# Reading a nanobody interface with SdhE

The target is the FAD assembly factor SdhE from Methylomicrobium, and the binder is a nanobody (VHH) of 125 residues.

Target sequence: MASQVLKNLKIYEVYIQYWDPDANDTFLLVGLRGWLHDHADELNVAQAKRLRATDEQVLQLVAQNYEETEDTVDLRLIAEIIKLRR

Starting nanobody: QVQLQESGGGLVQAGGSLRLSCAASGRTSSIYFMGWFRKAPGKEREFVAAIRWSDGSTYYADSVKGRFAFSRDNAKNTVYLQMNSLKPEDTAVYYCVAVAFDPDSSSPGGIYKYWGQGTQVTVSS

Predicted structure:
């Protein structure tokens, strides 16, 4: 069975790859990314690379969508989490 | 499985301050974020502030940056929103939100959102 951290990484990847602001339930996606931040030590090297690649997609989406709306607030909050990674 | 209780709302004149509290109870060990949203009549609910539980990092909507400060009690599952330099446009019902991991839930990734009942903040000119 897949670990919870791998399951949640896959969900994050799908949400960002197929980003649809009309389907977003505000605060849940940032909650998922925050969960991944707190469990990042459970990722192997390849999975950590996948997380970083997906984070880069978020940064690209934020740069493309300058309008602040409830539908995009999760992306902006995730961008702040990415800045605090260490 | 998480209950949220807001307090601290009220009537205040423009330029004044209020401090909102939100106490979490129940299965609070899996909270990852807490936040505040507000709803004014005739407007969509809007994000105000969030705090990440693990390290206390705070995030604010542009409309409240520099005026509002979000904090947590070190020993308790309670958060505070200090609201300074209040304006009439800050008038709204303020809702506390907790985002928690519940592995038994059917929500994607086990991430679930809990809401408080709301507290009214009214800022008169």
């Amino acid at each position: 069975m897949a670990s919870q951290v791998l399951k949640n990484l896959k969900i994050y990847e799908v949400y960002i790859q197929y980003w649809d602001p009309d389907a977003n339930d505000t605060f849940l996606l940032v909650g998922l990314r925050g969960w991944l931040h707190d469990h990042a030590d459970e990722l192997n090297v390849a999975q950590a690379k996948r997380l970083r690649a997906t984070d880069e997609q978020v940064l690209q989406l934020v740069a493309q969508n300058y309008e602040e709306t409830e539908d995009t607030v999760d992306l902006r909050l995730i961008a702040e989490i990415i800045k605090l990674r260490r | 499985q998480v209950q949220l209780q807001e307090s601290g709302g009220g009537l205040v004149q423009a330029g004044g301050s209020l401090r909102l509290s939100c106490a979490a109870s129940g299965r609070t060990s899996s909270i990852y974020f807490m936040g505040w949203f507000r709803k004014a009549p005739g407007k969509e609910r809007e994000f105000v502030a969030a705090i990440r539980w693990s390290d206390g990092s705070t995030y604010y909507a542009d409309s409240v940056k520099g005026r509002f400060a979000f904090s947590r009690d070190n020993a308790k599952n309670t958060v505070y929103l200090q609201m300074n330099s209040l304006k009439p446009e800050d008038t709204a019902v303020y809702y506390c939100v907790a985002v928690a991991f519940d592995p038994d839930s059917s929500s994607p990734g086990g991430i679930y959102k809990y809401w408080g009942q709301g507290t009214q903040v009214t800022v008169s000119s």

The site on SdhE is mostly helical. It includes the stretch from Leu28 to Asp38, the adjoining loop residues Thr26 and Phe27, and flanking surfaces around Gln4 to Tyr15 and Glu68 to Leu84. Numbering runs sequentially along each chain and follows no antibody scheme.

All structures and binding effects here are computed, not measured. Each variant makes one or more replacements in the parent, meaning the best nanobody so far.

## p.Ser54Lys, p.Tyr59Thr and p.Ile111Arg

Q: In CDR2, Ser54 hydrogen-bonds to target Asp38 and Tyr59 rests on target Leu77 and Glu80. In CDR3, Ile111 nestles among target Leu28, Gly31, Leu32 and Trp35. Would p.Ser54Lys, p.Tyr59Thr and p.Ile111Arg leave the nanobody binding any differently from the parent?

A: Yes, far more weakly, by prediction. No reliable pose emerges, and the parent stays. Putting a charge into Ile111's hydrophobic niche is a plausible cause, but the replacements cannot be separated.

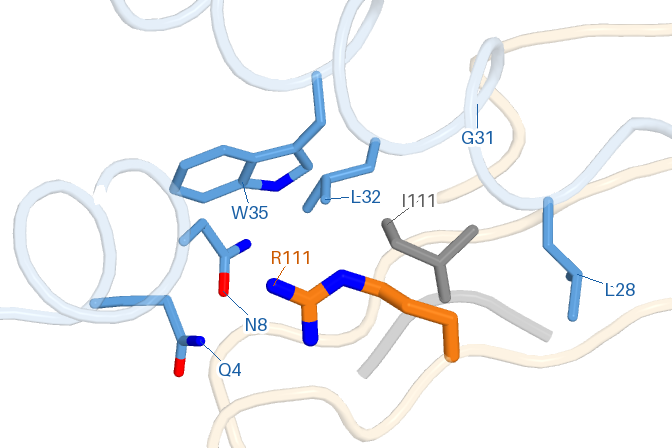
The p.Ile111Arg replacement, laid onto the parent's pose near target Leu28, Leu32 and Trp35, with the old side chain gray, the new one orange and target residues blue. Here and below, any dashes link polar atoms that lie close in one sampled model; the discussion ignores those that don't recur across predictions.

## p.Gly109Ala, p.Ile111Thr and p.Tyr112His

Q: The backbone of Gly109 hydrogen-bonds to target Asn8, Ile111 fills its niche, and Tyr112 grazes target Leu28. If we make p.Gly109Ala, p.Ile111Thr and p.Tyr112His in CDR3, do we lose affinity?

A: Yes, predicted affinity falls, and the variant is dropped. Its pose is uncertain. Threonine may be too small and polar for the niche, or alanine may restrict the loop.

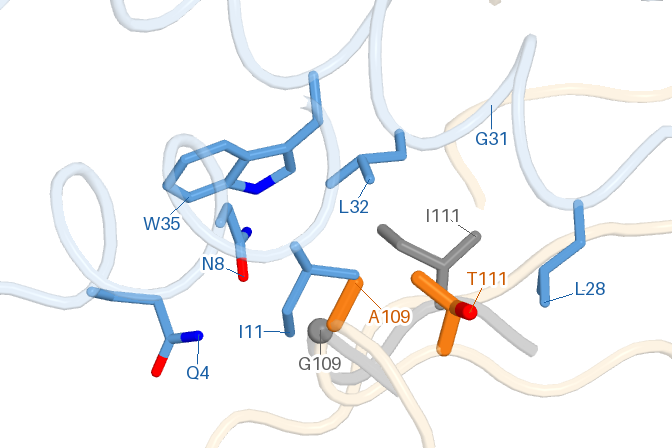
The p.Ile111Thr and p.Gly109Ala replacements near target Asn8, Leu28 and Trp35.

## p.Tyr112Glu

Q: Tyr112 only brushes target Leu28. What does p.Tyr112Glu do to the interaction?

A: It tightens the modelled interaction, and this variant becomes the parent. Glu112 makes no lasting contact with SdhE, so the contacts do not explain the gain.

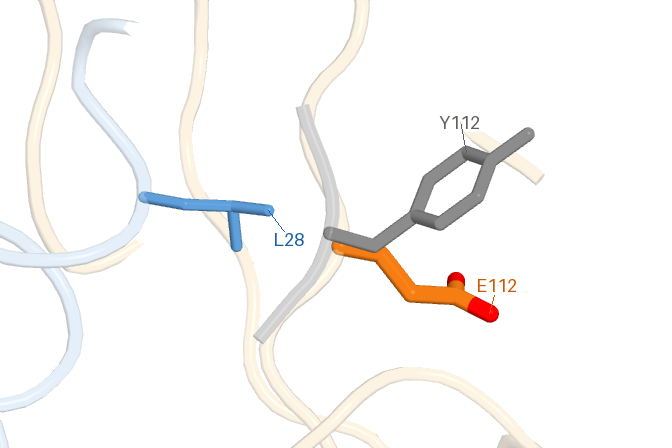
The p.Tyr112Glu replacement with target Leu28.

## p.Tyr32His

Q: In this parent, Tyr32 of CDR1 lies against target Gly31 and Trp35 and hydrogen-bonds to that glycine's backbone. Is binding diminished in the p.Tyr32His variant?

A: No, predicted binding is about the same, and the parent is retained. His32 still meets target Trp35 and hydrogen-bonds to target Asp38 instead, apparently an even trade between polar rings.

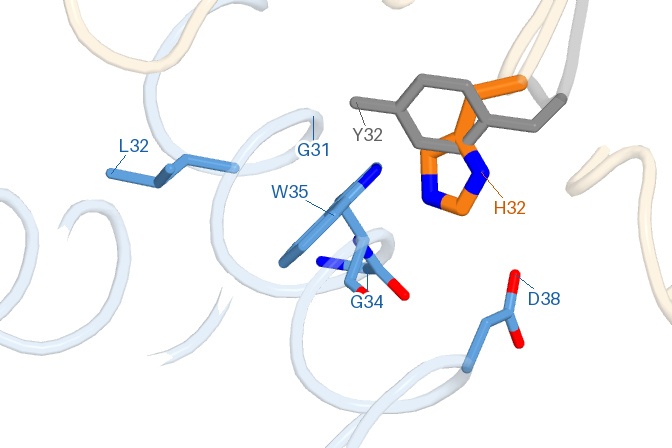
The p.Tyr32His replacement beside target Gly31, Trp35 and Asp38.

## p.Phe101Arg

Q: Phe101 in CDR3 leans on target Gln4 and Trp35. Does p.Phe101Arg leave binding intact?

A: No, it severely impairs predicted binding and is discarded. The complex has no dependable pose. A flexible, charged side chain probably substitutes poorly for the phenyl ring here.

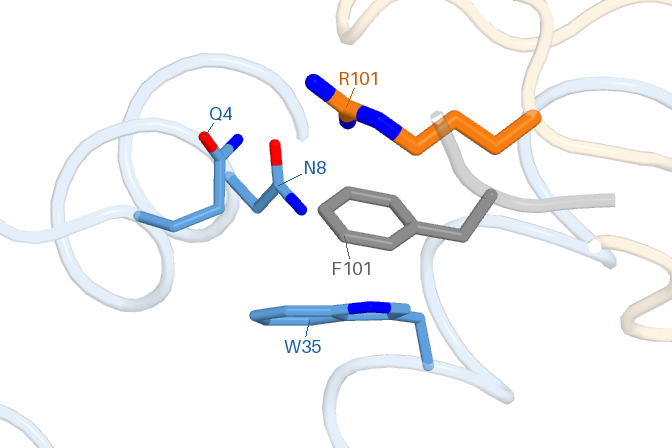
The p.Phe101Arg replacement near target Gln4, Asn8 and Trp35.

## p.Phe101Leu, p.Ile111Leu and p.Lys113Arg

Q: Phe101 and Ile111 both touch target Trp35. Lys113, also in CDR3, forms a salt bridge with target Asp25 and a hydrogen bond to the backbone of target Thr26. With p.Phe101Leu, p.Ile111Leu and p.Lys113Arg, in which direction does binding move, if any?

A: Downward: computed binding deteriorates, so the parent stands. Leu101 has no stable contact, and Leu111 keeps only target Gly31 and Leu32. Arg113 bonds to the target backbone at Asn24 and Thr26, while binder Gly109 loses its hydrogen bond. Uncovering target Trp35 may contribute, though no single replacement can be blamed.

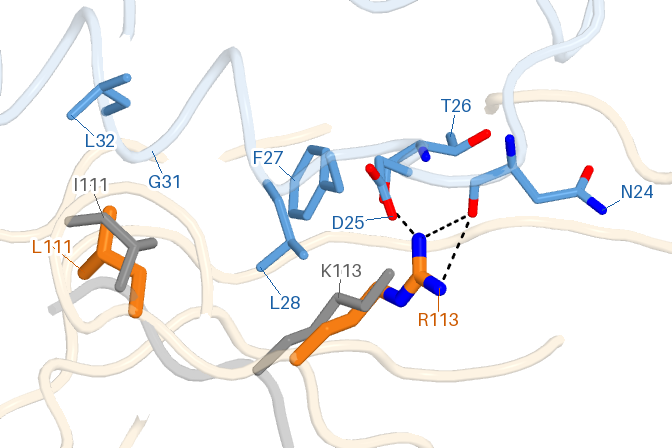
The p.Lys113Arg and p.Ile111Leu replacements near target Asn24, Thr26, Leu28 and Leu32.

## p.Ile111Val

Q: Ile111 contacts target Leu28, Gly31, Leu32 and Trp35. Would p.Ile111Val leave the nanobody binding any differently from the parent?

A: Yes, it is predicted to bind much more weakly, and isoleucine stays. Val111 reaches both target leucines but misses Gly31 and Trp35. Valine is just one carbon smaller, which suggests that this niche needs close filling.

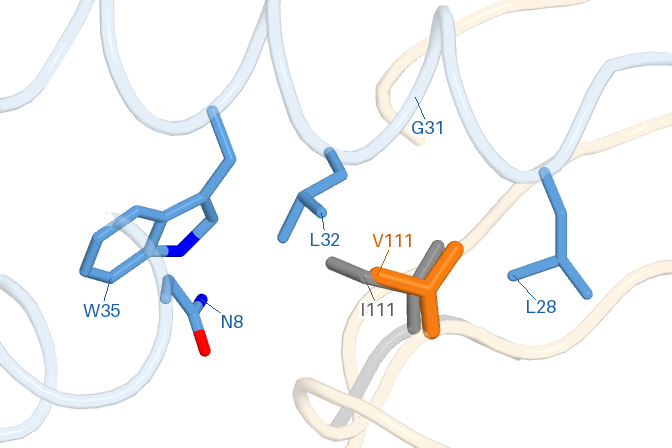
The p.Ile111Val replacement among target Leu28, Gly31, Leu32 and Trp35.

## p.Val97Asn

Q: Val97 in CDR3 sits against target Phe27. If we make p.Val97Asn, do we lose affinity?

A: Yes, modelled affinity falls, so valine remains. Asn97 still touches that ring, but binder Ile111 loses target Trp35. A polar amide probably pays a price for shedding water beside a hydrophobic surface.

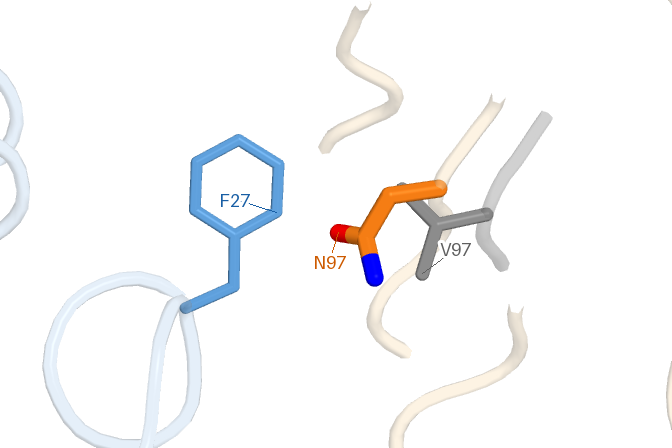
The p.Val97Asn replacement beside target Phe27.

## p.Lys113Ser

Q: Lys113 pairs with target Asp25 and bonds to the backbone of target Thr26. What does p.Lys113Ser do to the interaction?

A: It loosens the predicted interaction and is set aside. Ser113 merely skims target Thr26 and Leu28, although binder Trp115 now meets that threonine. Serine seems to give up lysine's contacts while offering little in return.

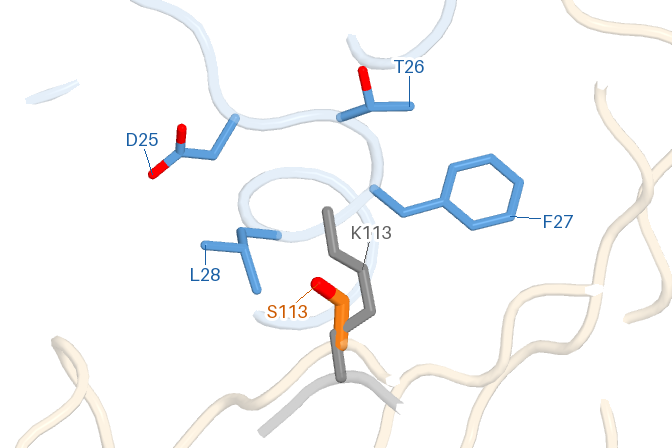
The p.Lys113Ser replacement near target Asp25, Thr26 and Leu28.

## p.Tyr32His, p.Phe33Met and p.Ala100Ser

Q: Tyr32 contacts target Gly31 and Trp35, and its CDR1 neighbor Phe33 contacts target Phe27, Val30 and Ile81. Ala100 in CDR3 has no regular partner on SdhE. Is binding diminished with p.Tyr32His, p.Phe33Met and p.Ala100Ser?

A: No, predicted binding is enhanced, and all three enter the parent. His32 keeps tyrosine's contacts, Met33 touches target Phe27 and Val30, and Ser100 remains unengaged. Binder Arg52 gains a hydrogen bond to the backbone of target Gly34, while binder Phe47 loses target Phe27. Flexible methionine may let the surfaces settle together, but the gain so far belongs to the group.

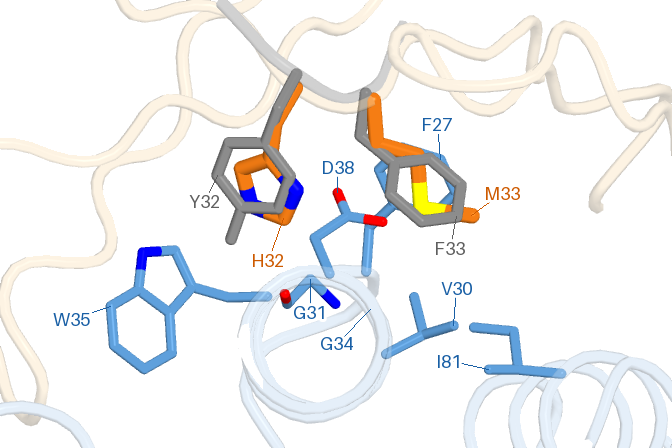
The p.Tyr32His and p.Phe33Met replacements near target Phe27, Val30, Gly31 and Trp35.

## p.Phe101Ala

Q: Phe101 covers target Gln4 and Trp35. Does p.Phe101Ala leave binding intact?

A: No, it impairs computed binding and is not kept. Ala101 retains only target Trp35. Binder Arg52 loses target His37, and binder Ile111 loses target Gly31, so the ring may also support packing elsewhere.

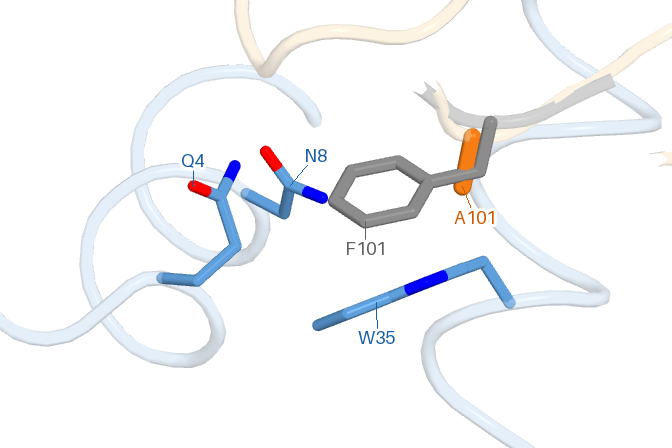
The p.Phe101Ala replacement near target Gln4 and Trp35.

## p.Met33Phe

Q: Met33 rests on target Phe27 and Val30. For p.Met33Phe, which restores the starting residue, what is the direction of any change in binding?

A: Steeply downward in the prediction, so methionine stays. Phe33 additionally touches target Gly31, Gly34 and Ile81. However, binder His32 and Arg45 lose their packing against target Gly31 and Glu70, respectively, and binder Arg52 loses its bond to target Gly34. The rigid ring may prop the surfaces apart. This reversal isolates Met33 as important, at least alongside His32 and Ser100.

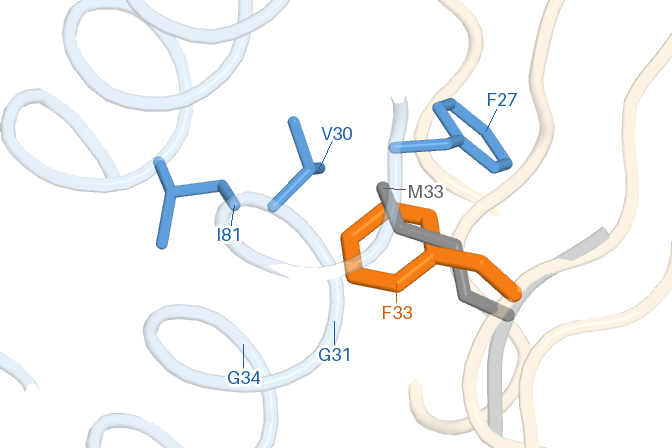
The p.Met33Phe replacement among target Phe27, Val30, Gly31, Gly34 and Ile81.

## p.Lys113Val

Q: Lys113 still holds its salt bridge to target Asp25 and its hydrogen bond to target Thr26. Would p.Lys113Val leave the nanobody binding any differently from the parent?

A: Yes, it is predicted to bind more strongly and becomes the parent. Val113 lies against target Phe27 and Leu28. Binder Pro108 gains target Tyr15 and Leu28, and binder Phe47 regains target Phe27 as binder Ala50 loses it. Hydrophobic packing, which serine could not supply, appears to be worth more here than the salt bridge.

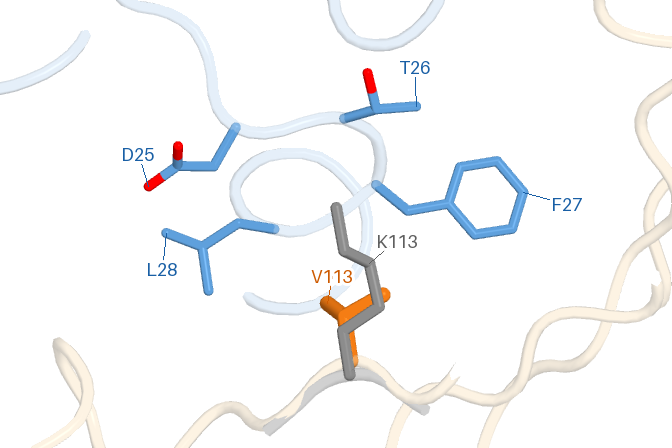
The p.Lys113Val replacement near target Asp25, Phe27 and Leu28.

## p.Phe101Leu, p.Pro108Leu and p.Gly109Pro

Q: Within CDR3, Phe101 meets target Gln4 and Trp35, Pro108 meets target Tyr15 and Leu28, and Gly109 bonds to target Asn8. If we make p.Phe101Leu, p.Pro108Leu and p.Gly109Pro, do we lose affinity?

A: Yes, expected affinity falls sharply, and the parent is unchanged. There is no trustworthy pose to inspect. Moving a proline could reshape the loop, and losing the phenyl ring could add to the cost.

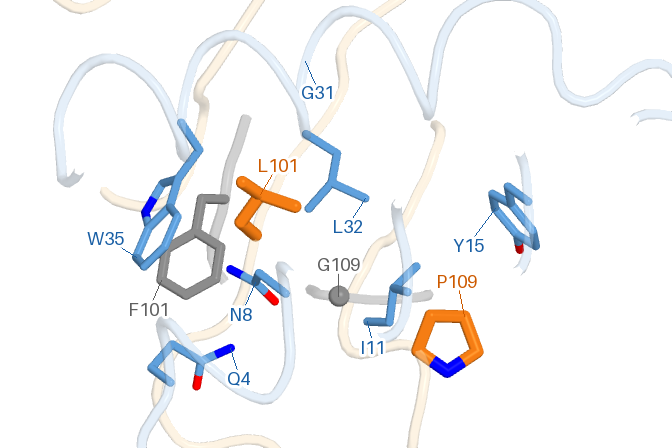
The p.Gly109Pro and p.Phe101Leu replacements near target Gln4, Asn8, Tyr15 and Trp35.

## p.Arg52Asn

Q: Arg52 in CDR2 runs along target His37, Ile81 and Leu84 and forms a salt bridge with target Asp38. What does p.Arg52Asn do to the interaction?

A: It greatly loosens the modelled interaction, so arginine remains. No convincing pose is found. Short, neutral asparagine presumably supplies neither arginine's reach nor its charge pairing.

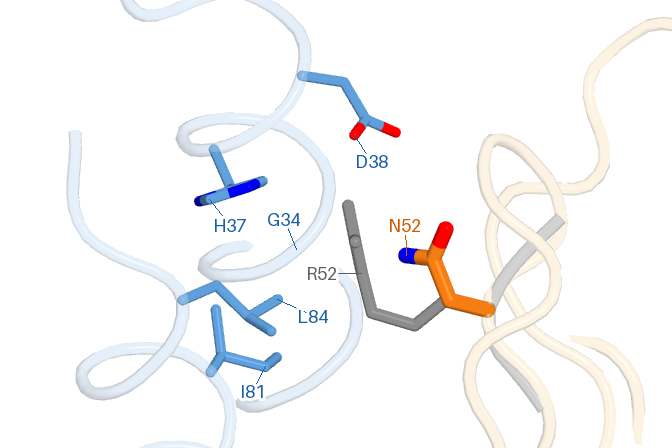
The p.Arg52Asn replacement, laid onto the parent's pose near target His37, Asp38, Ile81 and Leu84.

## p.Tyr59Met

Q: Tyr59 lies across target Leu77 and Glu80. Is binding diminished in the p.Tyr59Met variant?

A: Yes, predicted binding is greatly diminished, and tyrosine stays. Met59 touches a different patch, target Phe27, Val30 and Gly31, while binder Phe47 loses target Phe27. This suggests a shifted pose, with tyrosine's broad ring having helped to hold the original one.

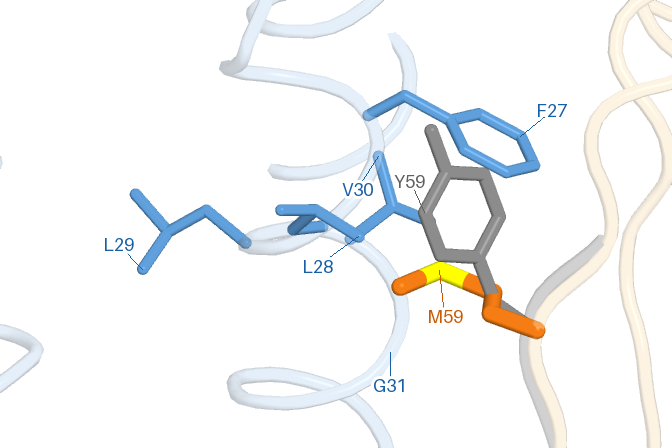
The p.Tyr59Met replacement, with the parent laid onto the new pose near target Phe27, Val30 and Gly31.

## p.Phe101Leu

Q: Phe101 still presses against target Gln4 and Trp35. Does p.Phe101Leu, made alone, leave binding intact?

A: No, it strongly impairs predicted binding and is dropped. Leu101 keeps only target Trp35. Binder Ile111 loses target Gly31 and Trp35, and framework Phe37 loses target Val73. Hydrophobicity alone seems insufficient without the flat ring.

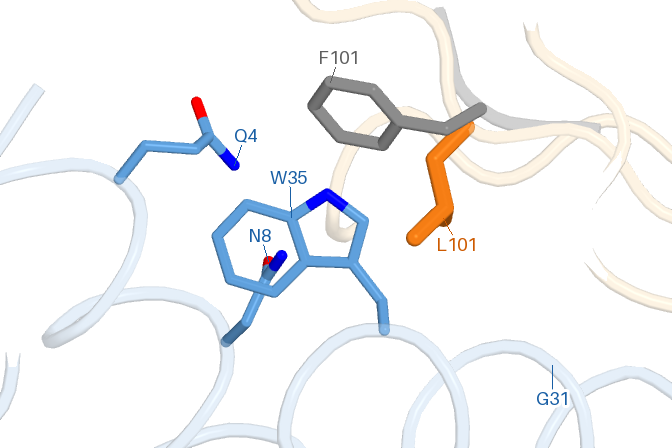
The p.Phe101Leu replacement near target Gln4, Gly31 and Trp35.

## p.Ile111Phe

Q: In this parent, Ile111 touches target Gly31, Leu32 and Trp35. For p.Ile111Phe, which way does binding move, if at all?

A: Downward: computed binding deteriorates, and isoleucine is kept. Phe111 adds target Leu28, but binder Pro108 loses that same residue, and binder Phe47 and Arg52 lose target Phe27 and His37, respectively. The larger ring probably gains its contact at the expense of the wider fit.

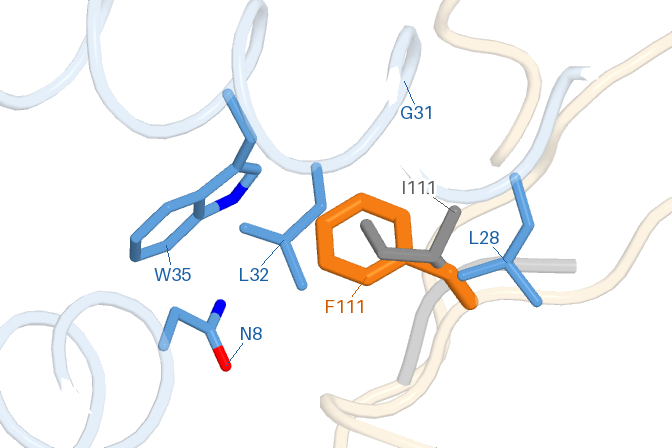
The p.Ile111Phe replacement among target Leu28, Gly31, Leu32 and Trp35.

## The resulting nanobody

The best design overall carries p.Tyr32His, p.Phe33Met, p.Ala100Ser, p.Tyr112Glu and p.Lys113Val. It is predicted to bind far better than the starting nanobody, with a confidently modelled interface.

Final sequence: QVQLQESGGGLVQAGGSLRLSCAASGRTSSIHMMGWFRKAPGKEREFVAAIRWSDGSTYYADSVKGRFAFSRDNAKNTVYLQMNSLKPEDTAVYYCVAVSFDPDSSSPGGIEVYWGQGTQVTVSS

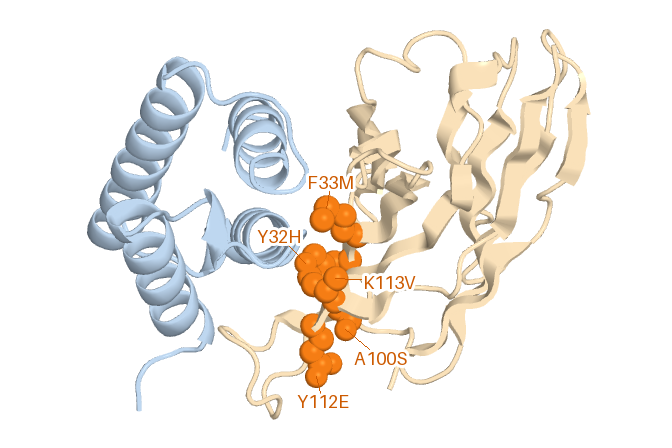
The whole final complex, with SdhE pale blue, the nanobody pale orange and the side chains that differ from the start as orange spheres.

## What SdhE wants from a binder

The predictions favor a hydrophobic surround for target Phe27, built from binder Met33, Phe37, Phe47, Val97, Val99 and Val113. Position 33 does better with flexible methionine than with phenylalanine, and position 113 with valine than with lysine or serine. Around target Trp35, they favor an aromatic ring at binder position 101, isoleucine's particular size at 111 and a polar ring at 32.

In CDR2, the models favor long, positive Arg52 opposite target Asp38, and Tyr59 across target Leu77 and Glu80. Binder Glu112 is preferred to tyrosine for reasons the contacts do not reveal. Keeping binder Pro108 and Gly109 looks prudent, although they are changed only in combinations.

The predictions argue against polar side chains in the hydrophobic center, against shrinking binder residues 52, 101 or 111, and against bulky rings at 33 or 111, which add local contacts while costing others across the interface.